Scientist: What is the target?

Colleague: A bacterial HicB-like antitoxin protein, or possibly one domain of it. The site spans a loop, neighbouring strands and a helix face. All structures and outcomes here are computed predictions, not assay results.

Scientist: The target sequence is MRYAIVIEPVNEPGFPPGYFYAHIPVLDLTTPGEGIEGAKAAAQDLTRLWVEEKRARGEQVPREADRSARSARS

The starting binder, a nanobody numbered sequentially along its chain, is QVQLQESGGGLVEAGGSLRLSCLGSGLPFRLYTFGWFRQAPGKEREFVASISAGGTVTNYADSVKGRFTISRDNAKNTVYLQMSSLKPEDTAVYYCAGGFRRPFDVWGQGTQVTVSS

Predicted complex (target, then binder):
Amino acid sequence: MRYAIVIEPVNEPGFPPGYFYAHIPVLDLTTPGEGIEGAKAAAQDLTRLWVEEKRARGEQVPREADRSARSARS
Amino acid sequence: QVQLQESGGGLVEAGGSLRLSCLGSGLPFRLYTFGWFRQAPGKEREFVASISAGGTVTNYADSVKGRFTISRDNAKNTVYLQMSSLKPEDTAVYYCAGGFRRPFDVWGQGTQVTVSS
């Protein structure tokens, strides 16, 4: 299952240059990584665990289209 | 109720080693990204290291690469910072931080590390 990832540079004091946040809007998850690829890898790692946790509980996993549909209804 | 508690700080001679621990409670620990930050007197808080939820992605500030290792033990709800080849410049209060909606949303109170020359 694939989710859109938003990549943004980390601009917080104390972080060296070259770090990025990867945000997964459908899941409301964010994780950092060195470089764009490091942030993407961390996001894939986090997404895998999050989905595994949901499946283990018998819970549904949000789909990318479901988030768009919810936003449009307001 | 999410809480992070650091331990393992102290006084150590230059060239020595120290292992910091960060115990997490009241949180889905295995889903959290964790990091270590430090703040020396008169300086801004700076990033030291981070570890992804799955433990497969680690990041280090250039100043500590090759000397510090971040790791996690999800069974013990604990994050570690193994510090080696310590220098006086490593003297600081070390903070553990974590989160998963925002990666460094929850912070510990800090543990002092003092490296004597």
């Amino acid at each position: 299952m694939r989710y859109a990832i938003v990549i943004e540079p980390v601009n917080e004091p104390g972080f060296p240059p070259g770090y990025f946040y990867a945000h997964i809007p459908v899941l409301d998850l964010t994780t950092p990584g060195e470089g764009i690829e490091g942030a993407k890898a961390a996001a894939q790692d986090l997404t895998r665990l999050w989905v595994e946790e949901k499946r283990a509980r018998g819970e549904q996993v949000p789909r990318e289209a479901d988030r768009s549909a919810r936003s449009a209804r307001s | 109720q999410v809480q992070l508690q650091e331990s393992g700080g102290g006084l150590v001679e230059a060239g020595g080693s120290l292992r910091l621990s960060c115990l997490g409670s009241g949180l889905p620990f295995r889903l959290y990204t964790f990091g270590w930050f430090r703040q020396a007197p008169g300086k801004e808080r700076e990033f030291v290291a981070s570890i992804s939820a799955g433990g497969t992605v680690t990041n280090y500030a250039d100043s500590v690469k090759g000397r510090f290792t971040i790791s996690r033990d999800n069974a013990k709800n604990t994050v570690y910072l193994q510090m080696s080849s310590l220098k006086p410049e490593d003297t600081a209060v070390y903070y553990c931080a974590g989160g998963f909606r925002r990666p460094f949303d929850v912070w510990g109170q800090g543990t002092q590390v003092t490296v004597s020359s």

The first candidate is N59→M in CDR2. N59 touches target Y19 and G33 and hydrogen-bonds to the E34 backbone. Would it bind less well than the starting baseline?

Colleague: No, it is predicted to bind about as well. Methionine loses that bond but adds contact with target P32, perhaps an even trade.

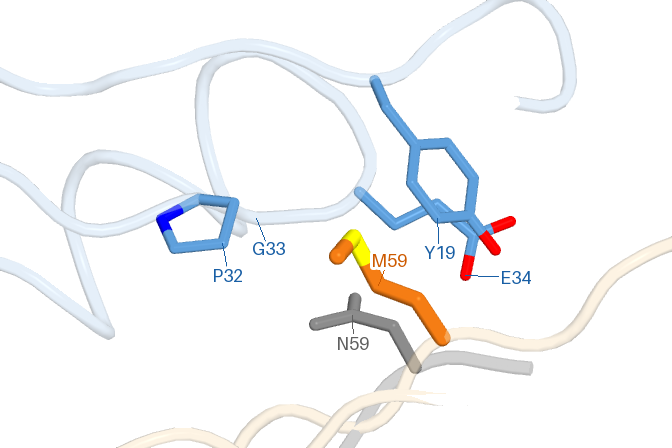
N59→M with target Y19, P32, G33 and E34, showing the old side chain in gray, the new in orange and the target in blue. In every panel, a dashed line is a polar contact in that particular model; a bond that most other predictions lack is treated as absent in the text.

Scientist: Binder T56, in CDR2, hydrogen-bonds to target D45. Does T56→R hurt or help?

Colleague: Neither, in the predictions. Arginine lies against D45 but also near the target's R48, so attraction and repulsion may cancel.

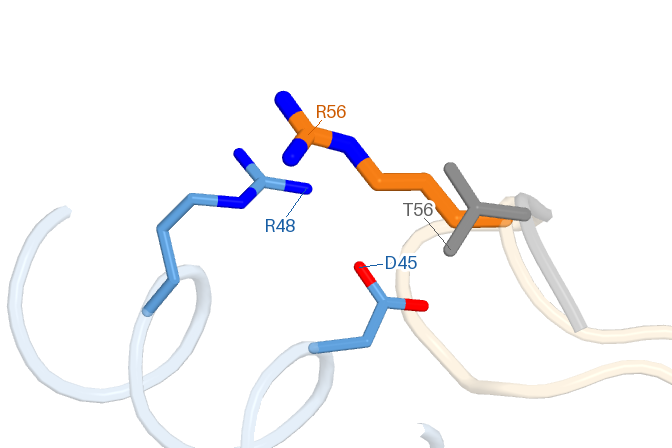
T56→R with target D45 and R48.

Scientist: N59→P replaces the asparagine beside target Y19, G33 and E34. Is this a worse binder?

Colleague: No, it is predicted to bind better and becomes the baseline. Proline meets target F15, P16 and Y19, and binder F47 shifts its backbone hydrogen bond from target G14 to P13. The rigid ring probably suits this nonpolar patch.

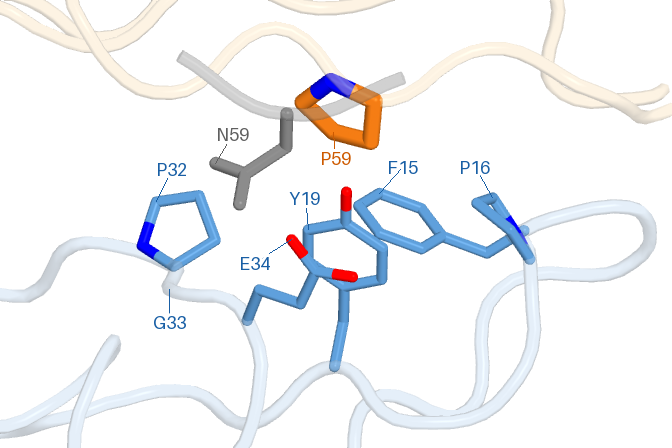
N59→P with target F15, P16, Y19 and E34.

Scientist: Next is S52→A/F100→S/R101→S. CDR2's S52 grazes target T31. In CDR3, F100 touches target L29 and W50, while R101 forms a salt bridge with D28. Would this be preferred?

Colleague: Yes, predicted binding is far better, and all three mutations join the baseline. A52 meets target P32, S101 hydrogen-bonds to D28, and both serines keep their backbone bonds to T30. Smaller side chains may let CDR3 settle against the strand, but no single mutation can take the credit.

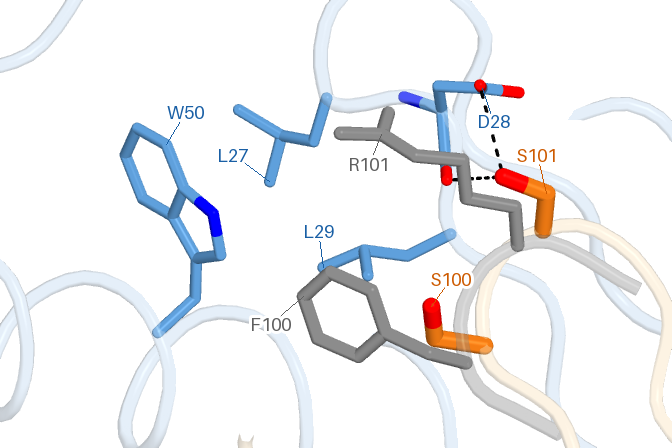
F100→S and R101→S with target D28, L29 and W50.

Scientist: Consider L31→F/T33→M/P59→V. In CDR1, L31 touches target L46, L49 and W50, and T33 touches P32. Binder P59 rests on F15, P16 and Y19. Is this stronger?

Colleague: No, it is predicted to be weaker. M33 adds target Y21 and V59 keeps proline's partners, while F31 leaves L46 and L49, touching W50 and E53. Poorer helix packing or the lost proline could be responsible.

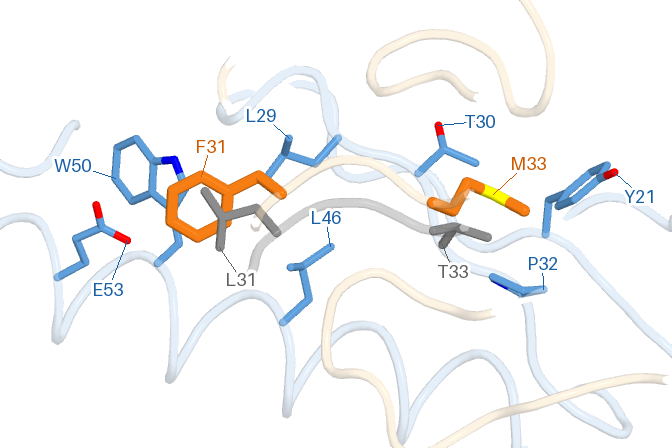
L31→F and T33→M with target Y21, P32, L46, W50 and E53.

Scientist: CDR2's G54 only brushes target D45 and L49. Would G54→N bind less well?

Colleague: No, about as well by prediction. Asparagine hydrogen-bonds to D45, which may merely replace bonds to water.

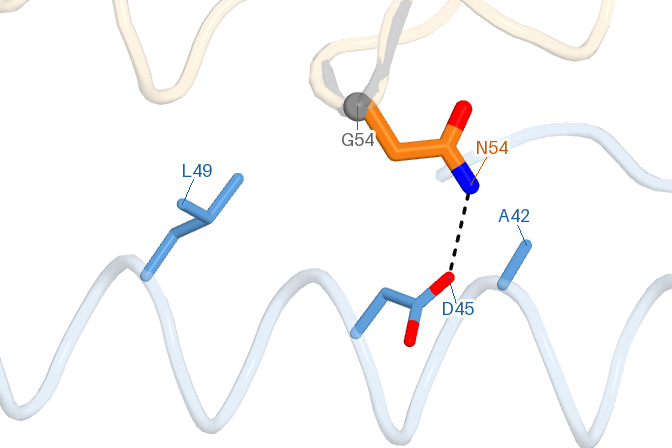
G54→N with target A42, D45 and L49.

Scientist: What about S50→L/P103→S/F104→G? CDR2's S50 skims target F15. In CDR3, P103 contacts target Y21 and T30, and F104 contacts E12. Does that hurt or help?

Colleague: It hurts predicted binding. L50 reaches target F15 and P32, but S103 and G104 make no lasting contact, and binder S100 loses its backbone bond to T30. A looser CDR3 may outweigh the added packing.

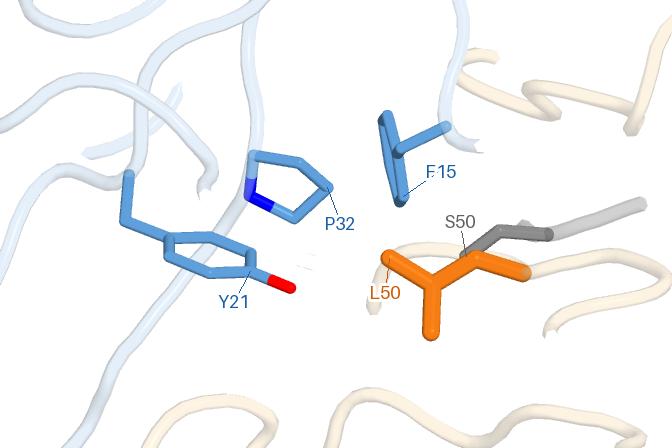
S50→L with target F15, Y21 and P32.

Scientist: Binder S101 hydrogen-bonds to target D28 and, through its backbone, to T30. Is the binder worse after S101→I?

Colleague: Yes, predicted binding is far worse. The backbone bond survives, but isoleucine presses a nonpolar group against D28, probably displacing water from the acid without offering a hydrogen bond.

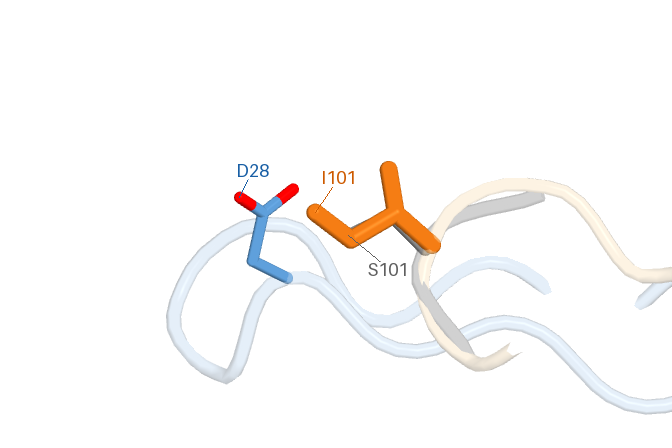
S101→I with target D28.

Scientist: Take T33→F/G54→R/F104→N. Those binder residues respectively touch target P32, graze D45 and L49, and touch E12. Would this be preferred?

Colleague: No, the baseline is predicted to bind better. F33 spreads across target Y21 and T30 to P32, and N104 hydrogen-bonds to E12. R54 forms salt bridges with D45 and E52, though close to R48. The contacts look richer and don't clearly explain the decline.

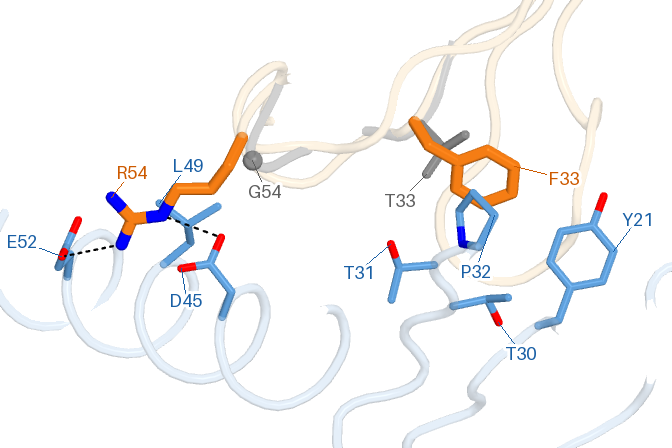
T33→F and G54→R with target Y21, P32, D45 and E52.

Scientist: P59→T replaces the ring lying against target F15, P16 and Y19. Is it stronger?

Colleague: No, far weaker in the predictions. Threonine touches the same residues, so the contacts don't explain it. Proline's restraint on the backbone may be what is missing.

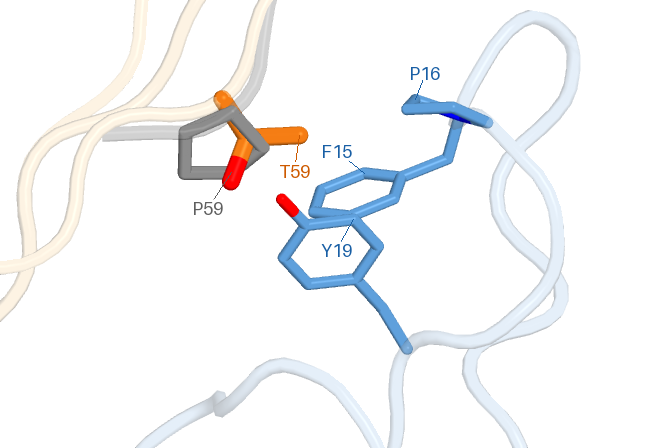
P59→T with target F15, P16 and Y19.

Scientist: And P59→Y, at that same patch? Would it bind less well?

Colleague: Yes, it is predicted to bind far less well. Tyrosine hydrogen-bonds to the target's P32 backbone but leaves P16, while binder A52 loses P32 and F104 loses E12. Its bulk may disturb the surrounding fit.

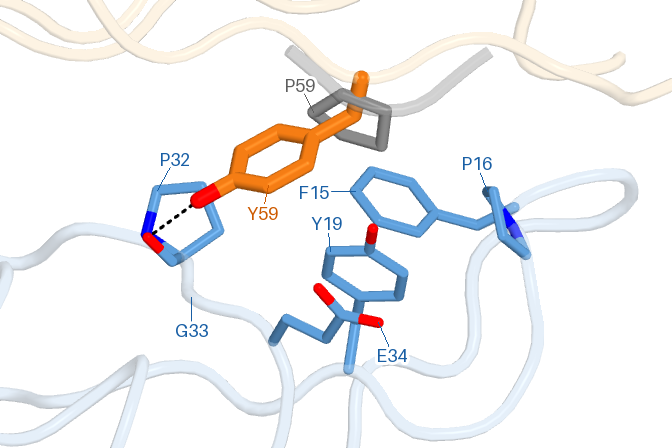
P59→Y with target F15, P16, Y19 and P32.

Scientist: Binder T33 sits against target P32. Does T33→E hurt or help?

Colleague: It helps predicted binding and joins the baseline. Glutamate keeps P32 and hydrogen-bonds to target Y21, while binder framework residues F37 and F47 gain contact with E12. Its length probably lets it lie along the proline and still reach the tyrosine's hydroxyl.

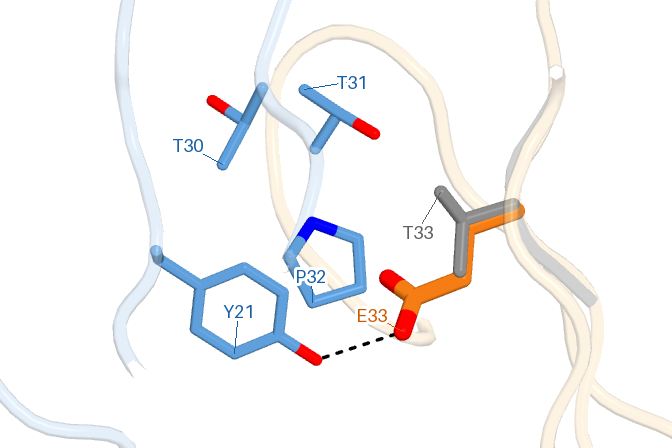
T33→E with target Y21, T30, T31 and P32.

Scientist: Now S50→I/G54→Y/S100→W. Binder S50 and G54 hardly reach target F15 and L49, respectively, and S100 bonds to the T30 backbone. Is this a worse binder?

Colleague: Yes, far worse by prediction. I50 meets target F15, Y54 meets D45, and W100 meets L29 and W50. However, binder L31 loses L46 and E33 loses its packing against Y21. The combined bulk may displace CDR1.

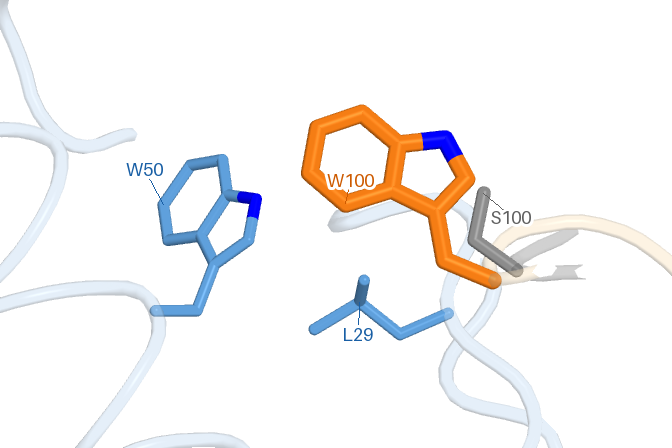
S100→W with target L29 and W50.

Scientist: Would G54→R alone be preferred over the glycine skimming target L49?

Colleague: No, neither is predicted to bind better. Arginine forms a salt bridge with target D45, perhaps too exposed to add much. This suggests the earlier T33→F/G54→R/F104→N decline owed more to its other mutations, though the baseline has since changed.

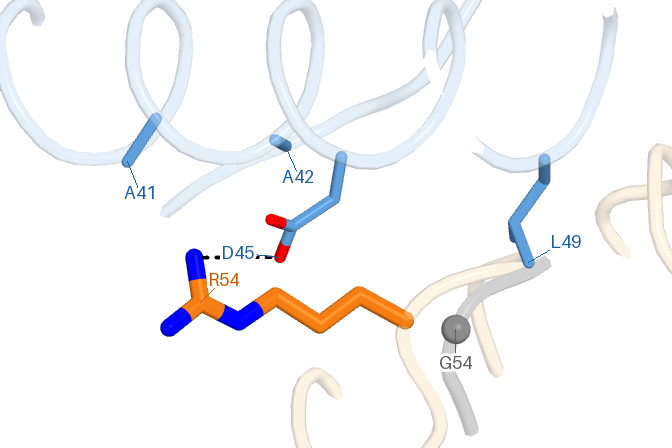
G54→R with target A42, D45 and L49.

Scientist: Binder S100 holds target T30 backbone to backbone. Is S100→D stronger?

Colleague: No, the predictions make it equivalent. Aspartate adds contact with target L29 and keeps the backbone bond, which probably matters more than this side chain.

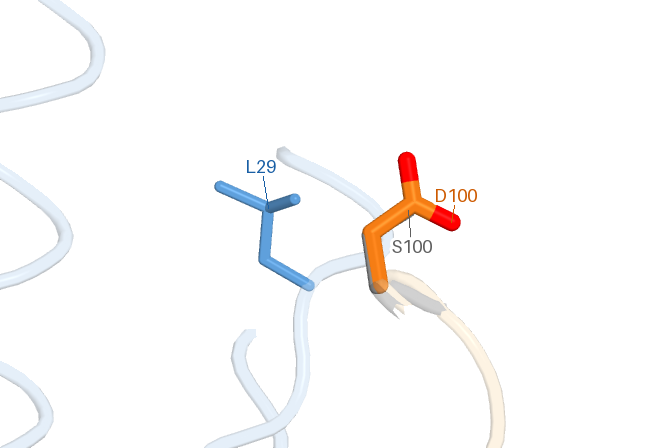
S100→D with target L29.

Scientist: In this baseline, S101 contacts target T30 through a backbone bond. Would S101→T bind less well?

Colleague: No, it is expected to bind about as well. Threonine keeps that bond and hydrogen-bonds to target D28. It is branched like isoleucine, so its hydroxyl and smaller size probably explain why it is tolerated.

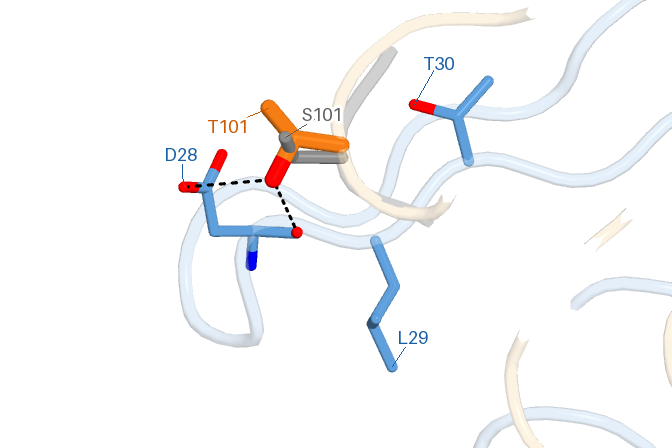
S101→T with target D28, L29 and T30.

Scientist: Does S100→T, at the serine paired with the target's T30 backbone, hurt or help?

Colleague: Neither, as modelled. Like aspartate, threonine preserves the pairing and touches target L29 without evident benefit.

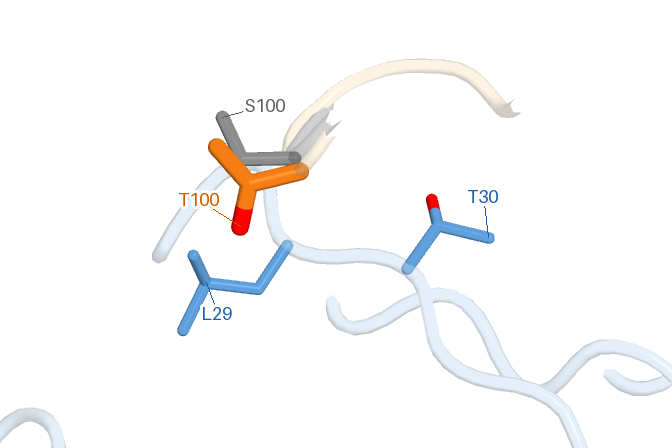
S100→T with target L29 and T30.

Scientist: Which design is best overall?

Colleague: The baseline carrying T33→E/S52→A/N59→P/F100→S/R101→S. It is predicted to bind far better than the start, with a confidently modelled interface.

Its sequence is QVQLQESGGGLVEAGGSLRLSCLGSGLPFRLYEFGWFRQAPGKEREFVASIAAGGTVTPYADSVKGRFTISRDNAKNTVYLQMSSLKPEDTAVYYCAGGSSRPFDVWGQGTQVTVSS

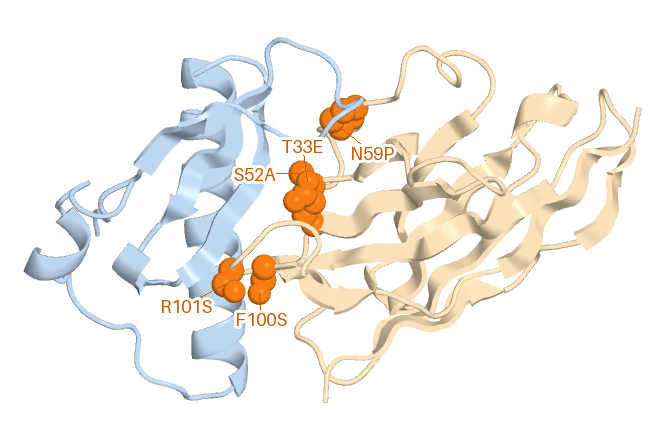
The final complex, with the target pale blue, the binder pale orange and side chains that differ from the start as orange spheres.

Scientist: So what does this target want from a binder?

Colleague: The predictions favor proline at binder 59 against target F15, P16 and Y19, and glutamate at 33 reaching Y21. They favor small polar residues at 100 and 101, with backbone bonds to target T30. Serine, threonine or aspartate serves at 100, and serine or threonine at 101.

Other modelled contacts look worth keeping, though their individual roles are untested. Binder R30 pairs with target E53, and L31 fits the helix around L46, L49 and W50. Binder A52 and V57 cover P32, P103 rests on Y21 and T30, and F37 and F47 meet the loop around E12.

The predictions argue against replacing P59, putting isoleucine beside target D28, or adding several bulky residues together. New polar or charged side chains near target D45 bring no predicted gain.